# Designing a minibinder against a carboxymuconolactone decarboxylase family protein

The target is a carboxymuconolactone decarboxylase family protein from Actinobacillus, possibly one domain of it.

Target sequence: MPTTILAADIQSAIENTQGATQMTLSARQFSLAQIGALTAKGDLENLKSAVNTALNNGLTINEIQDAMVQLYAYTGFPRSLNALGVLSQMVKARQEKGIKTERGKTATLLPTNTHMLALGTETQTALVGQKVDLSALSPDIDRYLKTHLFGDIFASDLLTWQEREIVTVAALNQLSDVESQLNAHIGIGKKMA

Starting design, a 63-residue minibinder: SLMEQFAKVMAAYSNPELIDETDRAVRRELRRVRASGLGDTEAEAMLEGFLKTLRILREQEQQ

Predicted structure:
């Protein structure tokens, strides 16, 4: 047997080991991604299992709820509401079995006079890296994205911006015909890494 | 499984060096699903979606 190992054999072994065993997402990050993908897919049966695992791994009820609320911006209210129903059912089932389930903290309250359009515009600009103006498409959709997604949702401190982008990218990965949005959010998420 | 492939795609999201090996793994699984003859169109659609995500990841790394 030759005593010299070919460079290609060494590189192949490294790639196989890394591809076979390496998981770079934390358990928390993976649970958030799993919940995002299954909610968007509408796979409620596997979502029940994913939510139970997330709660066992230390995600709180309020954190999971926050992720599912965020998803209405990508999936519409029906998929978000169905996911929230799964969470409610799982919490009830765990309580009936005496399994301790942490509610978690509530998001830090914003001042009641917060100008949400201004806050959301600032957040969107920071995340995207430039000002975004979609008013030529629709002034209403531009305002809703700024006020609700980038304002109300992203202002909640229950999840970090990076965690929110993980949830979003995982959900978009399961949706049809959203390549432009997937591209944008992958870019945002990589910036937050 | 499909969830295993999904986990690899999400890992490549954080580690660009994993993009090429993940692409190969997803393409191999897609070939297996297609060759099964079972007509599992949901699995095919998911795996094709994973390839789309990997393509976007690769393109952004080249910018």

The structures and binding effects described on this page are all computed predictions; none has been measured.

## 1. Round 1: Asn15 and Thr53

The first round puts histidine in place of Asn15 and asparagine in place of Thr53. Asn15, in the loop after the binder's first helix, rests against the target's Thr24. Thr53, on the third helix, hydrogen-bonds to the target's Asn173. With both mutations in, predicted binding is reduced, and the baseline stays as it was. The variant's pose is too uncertain to show new contacts. Asparagine can also hydrogen-bond, so lost polarity at position 53 is not an obvious explanation, and the cause stays open.

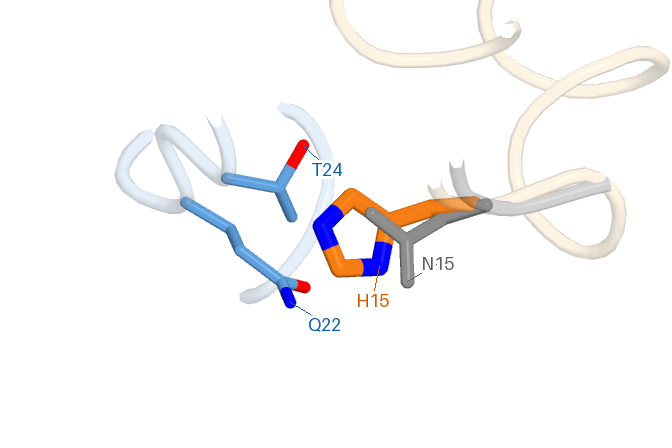
Histidine in place of Asn15, laid onto the earlier design's pose, with the old side chain in gray, the new one in orange and the target's Gln22 and Thr24 in blue. Only one of the repeated predictions is pictured each time, with dashes for its possible hydrogen bonds; some don't hold up in repeat predictions, and the text doesn't count them.

## 2. Round 2: Met10 and Asn15

Here isoleucine stands in place of Met10 and lysine in place of Asn15. Met10, on the first helix, sits against the target's Ala33 and Ala170, while Asn15 touches the target's Thr24. Predicted binding is again reduced, so neither mutation is kept. No reliable pose comes with the result. Methionine and isoleucine are both nonpolar, so if position 10 contributes, side-chain shape is a likelier reason than polarity.

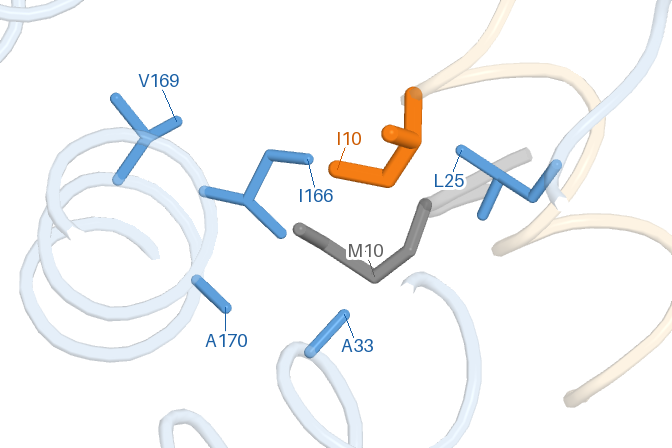
Isoleucine in place of Met10, with the target's Leu25, Ala33, Ile166, Val169 and Ala170.

## 3. Round 3: Asn15 and Ile56

Histidine goes in at two places, replacing Asn15 and Ile56. The first residue contacts the target's Thr24. The second, on the third helix, nestles against the target's Leu182, Asn183 and Ile186. The pair of mutations leaves predicted binding reduced, and the baseline is retained. The new contacts cannot be read with confidence. A plausible reason is that histidine is more polar than isoleucine and suits the nonpolar Leu182 and Ile186 less well.

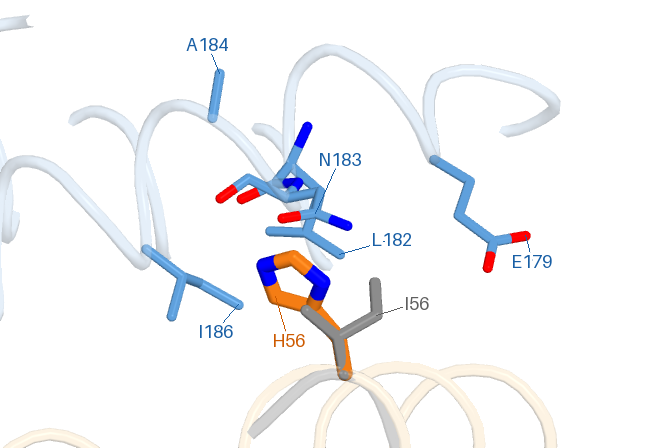
Histidine in place of Ile56, laid onto the earlier design's pose, with the target's Glu179, Leu182, Asn183, Ala184 and Ile186.

## 4. Round 4: Phe50 and Gln60

This round tries methionine in place of Phe50 and methionine in place of Gln60, both on the third helix. Phe50 lies against the target's Asn173. Gln60 does more: its side chain hydrogen-bonds to the target's Asn183 and to the backbone of Asn183 and Gly187, and it also touches Ile186. Predicted binding is reduced, and both original residues remain. The variant's placement is unclear, but methionine cannot replace glutamine's hydrogen bonds, which probably accounts for some of the loss.

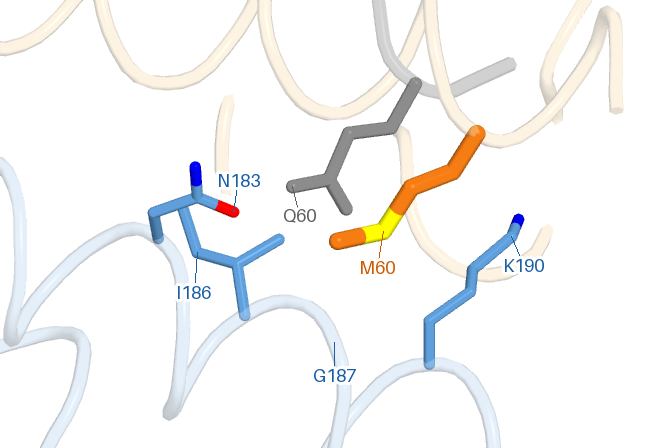
Methionine in place of Gln60, with the target's Asn183, Ile186, Gly187 and Lys190.

## 5. Round 5: Met10 and Asn15

Glutamate now takes the place of Met10, and tyrosine the place of Asn15. As before, Met10 faces the target's Ala33 and Ala170, and Asn15 meets the target's Thr24. The result is reduced predicted binding, with the baseline unchanged. Where the new side chains settle is uncertain. A charged glutamate is likely a poor match for the two alanines, though the tyrosine may share the blame.

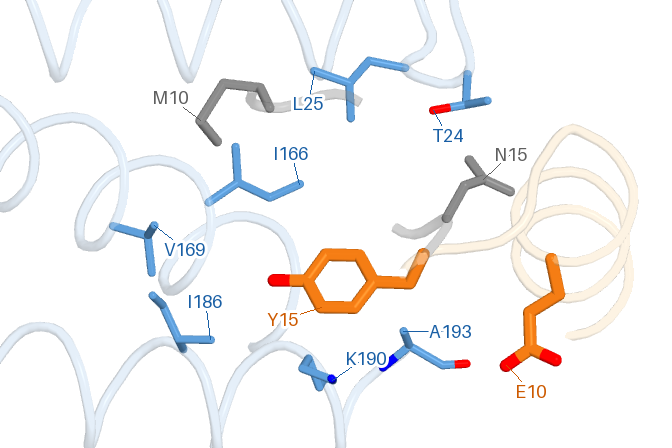
Glutamate in place of Met10 and tyrosine in place of Asn15, laid onto the earlier design's pose, with the target's Thr24, Leu25, Ile166, Val169, Ile186, Lys190 and Ala193.

## 6. Round 6: Lys8 and Tyr13

Two positions on the first helix change: arginine in place of Lys8 and aspartate in place of Tyr13. Lys8 has no lasting contact with the target, whereas Tyr13 lies against the target's Val169 and Ile186. Predicted binding comes out reduced, and the round is set aside. The model does not settle on a trustworthy pose. Aspartate is small and charged where a large aromatic ring had met nonpolar side chains, a likely source of trouble.

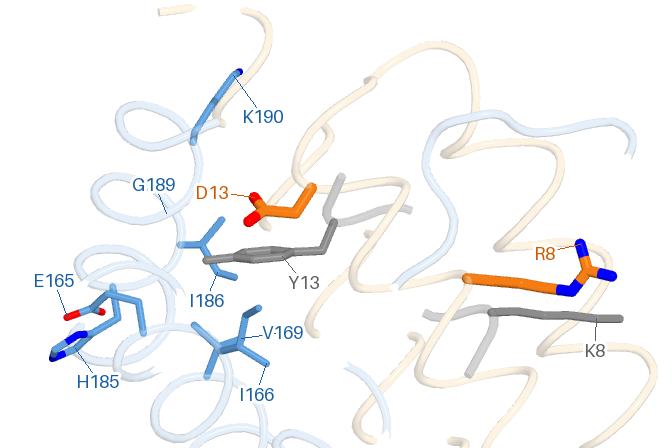
Aspartate in place of Tyr13 and arginine in place of Lys8, with the target's Glu165, Ile166, Val169, His185, Ile186, Gly189 and Lys190.

## 7. Round 7: Arg24 and Ile56

Tyrosine replaces Arg24 on the second helix, and asparagine replaces Ile56 on the third. Arg24 makes no steady contact with the target; Ile56 fits against the target's Leu182, Asn183 and Ile186. Once more predicted binding is reduced, and the baseline carries on. The contacts of the variant remain unresolved. As with histidine at position 56, a polar side chain probably gives up nonpolar contact there.

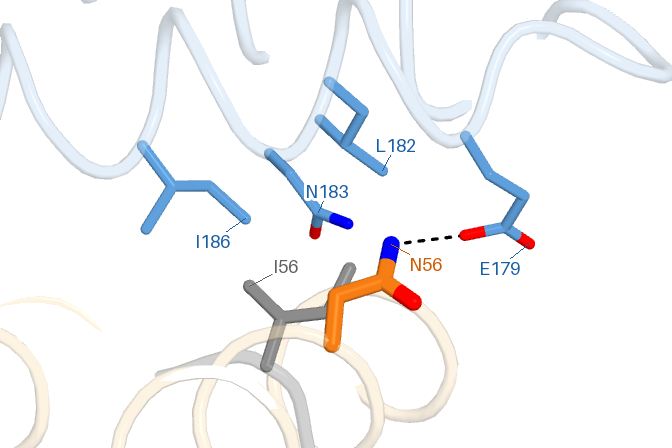
Asparagine in place of Ile56, with the target's Glu179, Leu182, Asn183 and Ile186.

## 8. Round 8: Glu21 and Lys52

The mutations are leucine in place of Glu21, on the second helix, and serine in place of Lys52, on the third. Glu21 has no steady partner on the target. Lys52 sits beside the target's Glu179. Together the mutations give reduced predicted binding, and neither enters the baseline. No dependable new contacts emerge. Serine is much shorter than lysine and may simply fail to reach what lysine reaches.

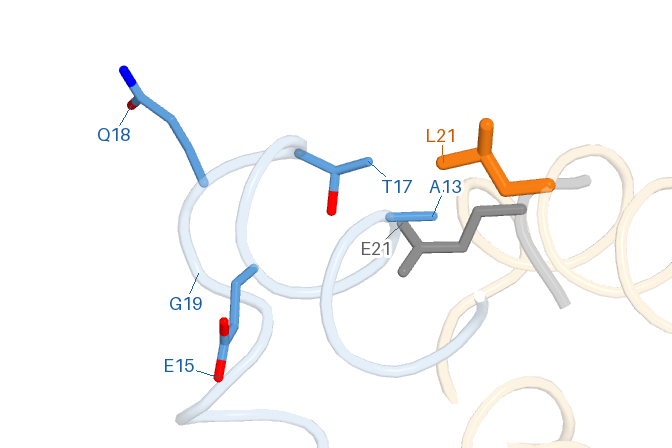
Leucine in place of Glu21, with the target's Ala13, Glu15, Thr17, Gln18 and Gly19.

## 9. Round 9: Leu18 and Lys52

Lysine stands in place of Leu18, and arginine in place of Lys52. Leu18, on the second helix, only grazes the target's Gln18 and Thr24, while Lys52 again lies next to the target's Glu179. Predicted binding is reduced, leaving the baseline intact. The altered interface cannot be pinned down. Arginine keeps the positive charge and a long side chain, so neither feature explains the drop.

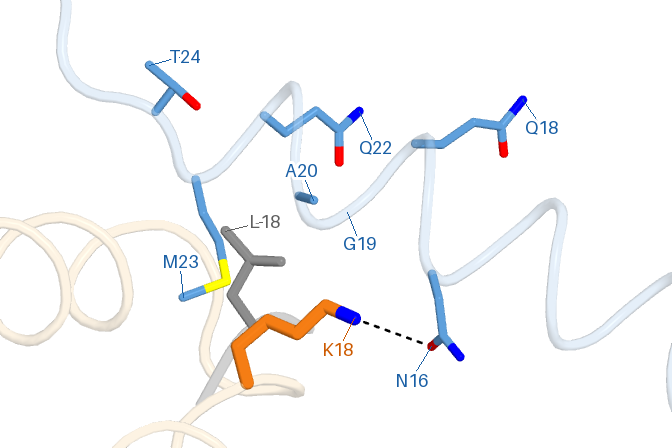
Lysine in place of Leu18, with the target's Asn16, Gln18, Gly19, Ala20, Gln22, Met23 and Thr24.

## 10. Round 10: Ser14 and Arg28

Alanine is placed at two positions, in place of Ser14 and in place of Arg28. Ser14, near the end of the first helix, lightly brushes the target's Thr24 and Leu25. Arg28, on the second helix, has no steady contact with the target. This time predicted binding is improved, and both mutations carry forward into a new baseline. Ala14 still makes only light contact, now with the target's Met23 as well as Thr24 and Leu25, and Ala28 touches nothing steadily. Such small changes do not explain the gain.

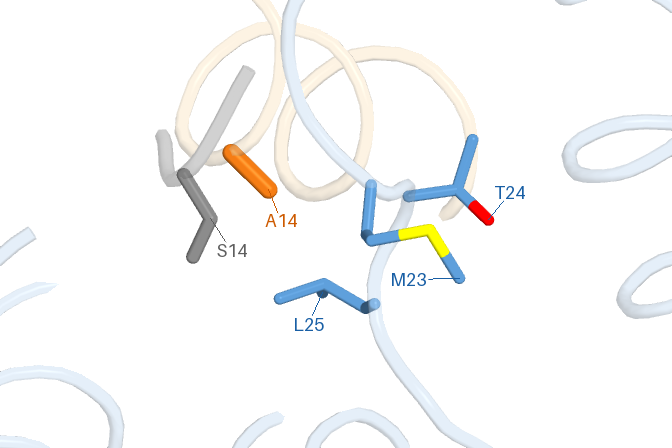
Alanine in place of Ser14, with the target's Met23, Thr24 and Leu25.

## 11. Round 11: Met3 and Glu42

Glutamine replaces Met3 at the start of the first helix, and valine replaces Glu42 on the third. In the current baseline, Met3 touches the target's Ile5 and Gln34, and Glu42 forms a salt bridge with the target's Lys41. Predicted binding is greatly improved, and the baseline now includes both mutations.

The binder shifts on the target. Gln3 settles on the target's Phe30, and Val42 on its Leu38 and Asn46. Elsewhere, Leu2 gains contact with Phe30, Phe6 with Gln29, and Ala45 with Lys41. In exchange, Phe6 leaves Ala37 and Ala170, and Ala7 leaves Phe30. Nonpolar valine beside Leu38 may help offset the lost salt bridge, but the shift makes it impossible to credit either mutation alone.

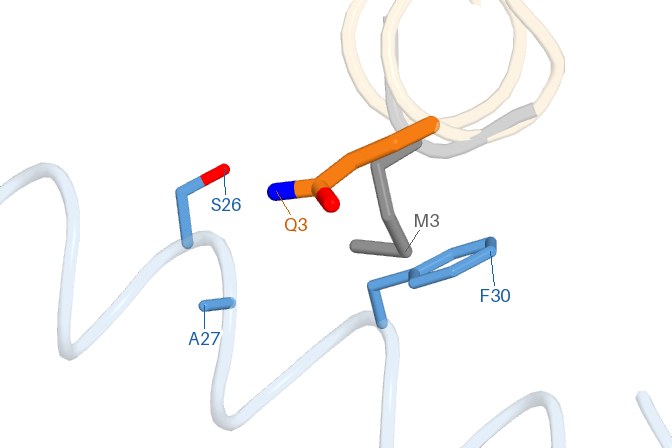
Glutamine in place of Met3, with the old binder laid onto the new pose and the target's Ser26, Ala27 and Phe30 shown.

## 12. Round 12: Arg55 and Gln60

On the third helix, asparagine goes in place of Arg55 and aspartate in place of Gln60. Arg55 forms a salt bridge with the target's Glu179, and Gln60 hydrogen-bonds through its side chain to the side chain and backbone of the target's Asn183. Predicted binding is greatly reduced, so the baseline keeps both residues. The variant's pose is not well defined. Asparagine has no charge to pair with Glu179, which probably contributes, although the change at position 60 may matter as much.

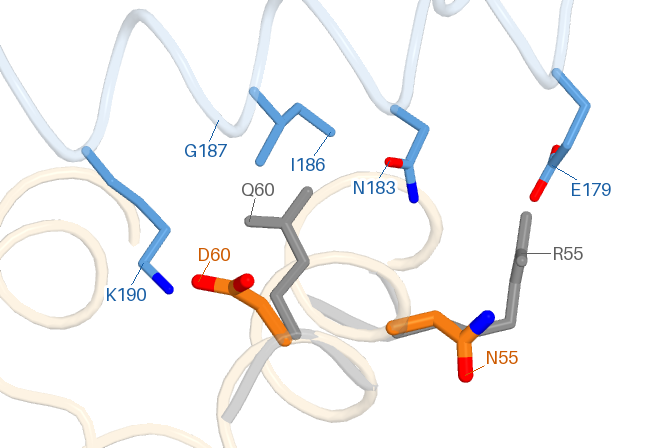
Aspartate in place of Gln60 and asparagine in place of Arg55, laid onto the earlier design's pose, with the target's Glu179, Asn183, Ile186, Gly187 and Lys190.

## 13. Round 13: Gln3 and Lys52

Arginine is tried in place of Gln3 and alanine in place of Lys52. Gln3 lies on the target's Phe30. In the shifted pose, the Lys52 side chain hydrogen-bonds to the backbone of the target's Asn173 and also contacts Asn173 and Leu182. A large drop follows: predicted binding is greatly reduced, and the baseline does not move. No firm contacts can be assigned to the variant. Alanine's short side chain cannot make lysine's hydrogen bond, a probable part of the cost.

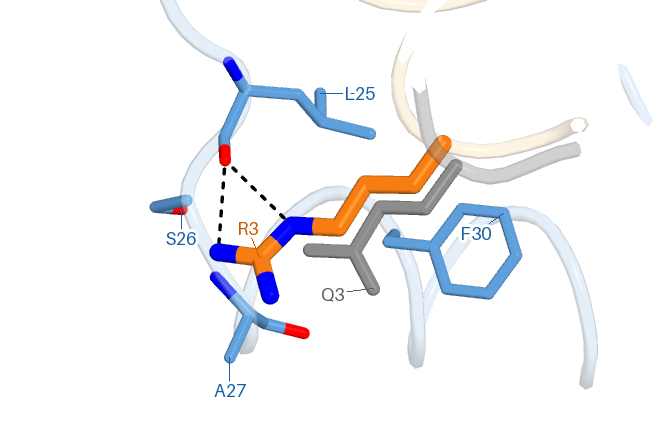
Arginine in place of Gln3, with the target's Leu25, Ser26, Ala27 and Phe30.

## 14. Round 14: Tyr13 and Gln60

Serine comes in place of Tyr13, and glutamate in place of Gln60. Since the shift, Tyr13 rests on the target's Gly189 and Lys190, while Gln60 holds its hydrogen bonds to Asn183. Predicted binding is reduced, and the baseline stands. Here the new contacts are visible: Ser13 only skims Lys190, and Glu60 forms a salt bridge with that same lysine in place of the bonds to Asn183. The new charge pair apparently does not make up for the lost tyrosine contacts and hydrogen bonds.

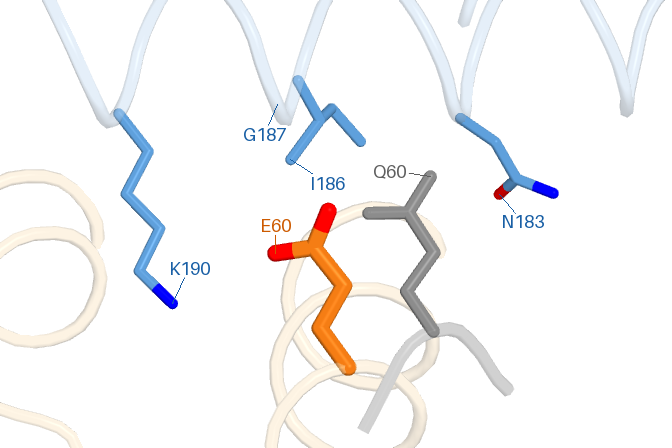
Glutamate in place of Gln60, with the target's Asn183, Ile186, Gly187 and Lys190.

## 15. Round 15: Phe6 and Leu57

Glycine replaces both Phe6, on the first helix, and Leu57, on the third. Phe6 packs among the target's Gln29, Phe30 and Ala33, and Leu57 lies against the target's Ile186 and Lys190. The outcome is greatly reduced predicted binding, and the baseline is kept. The model gives no clear view of the altered interface. Glycine has no side chain to fill either space, which likely explains much of the loss without dividing it between the two sites.

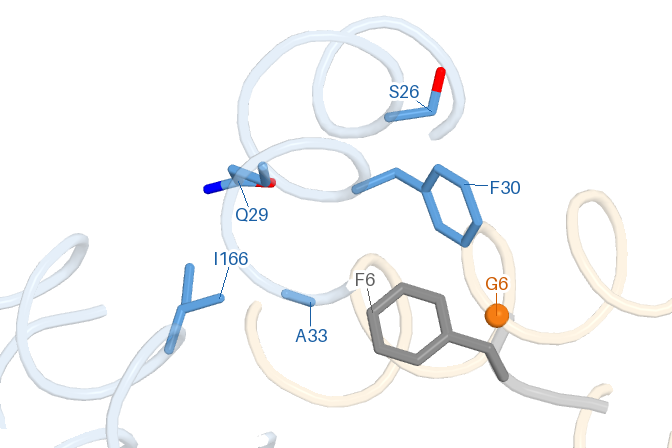
Glycine in place of Phe6, with the target's Ser26, Gln29, Phe30, Ala33 and Ile166.

## The final design

The best design overall is the baseline set in round 11. It differs from the start by Gln3, Ala14, Ala28 and Val42, and its predicted binding is greatly improved over the starting design.

Final design: SLQEQFAKVMAAYANPELIDETDRAVRAELRRVRASGLGDTVAEAMLEGFLKTLRILREQEQQ

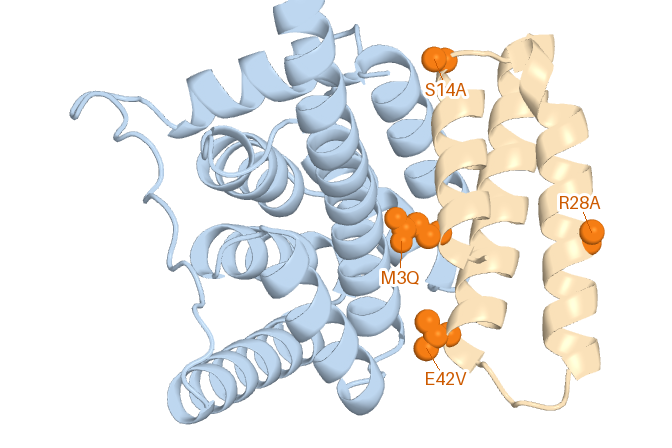
The whole final complex, with the target in pale blue, the binder in pale orange and the side chains that differ from the start as orange spheres.

## What this target wants from a binder

The predictions favor two helices that meet the target with different chemistry. On the first, nonpolar and aromatic side chains do most of the work: Leu2 and Phe6 around the target's Phe30, Met10 near its Ile166, and Tyr13 over Gly189 and Lys190. Glycine at position 6, either isoleucine or glutamate at 10, and aspartate or serine at 13 all appear in rounds with lower predictions.

The third helix needs a mixture. Ile56 and Leu57 supply nonpolar contact around the target's Ile186, and the predictions disfavor histidine or asparagine at 56 and glycine at 57. Nearby, Arg55 pairs with the target's Glu179, and Gln60 hydrogen-bonds to Asn183. Methionine, aspartate and glutamate at position 60 all coincide with reduced predictions, so a neutral side chain that can hydrogen-bond looks best there. Lys52 also seems worth keeping, since serine, arginine and alanine all accompany losses. At position 42, valine beside the target's Leu38 belongs to the most favorable change, though Gln3 arrives with it.

Every round changes two residues, so these lessons describe patterns, not isolated effects. The safest reading is to keep side chains that fill nonpolar spaces, match the target's charges and hydrogen-bonding groups, and avoid trimming contact residues to glycine or alanine.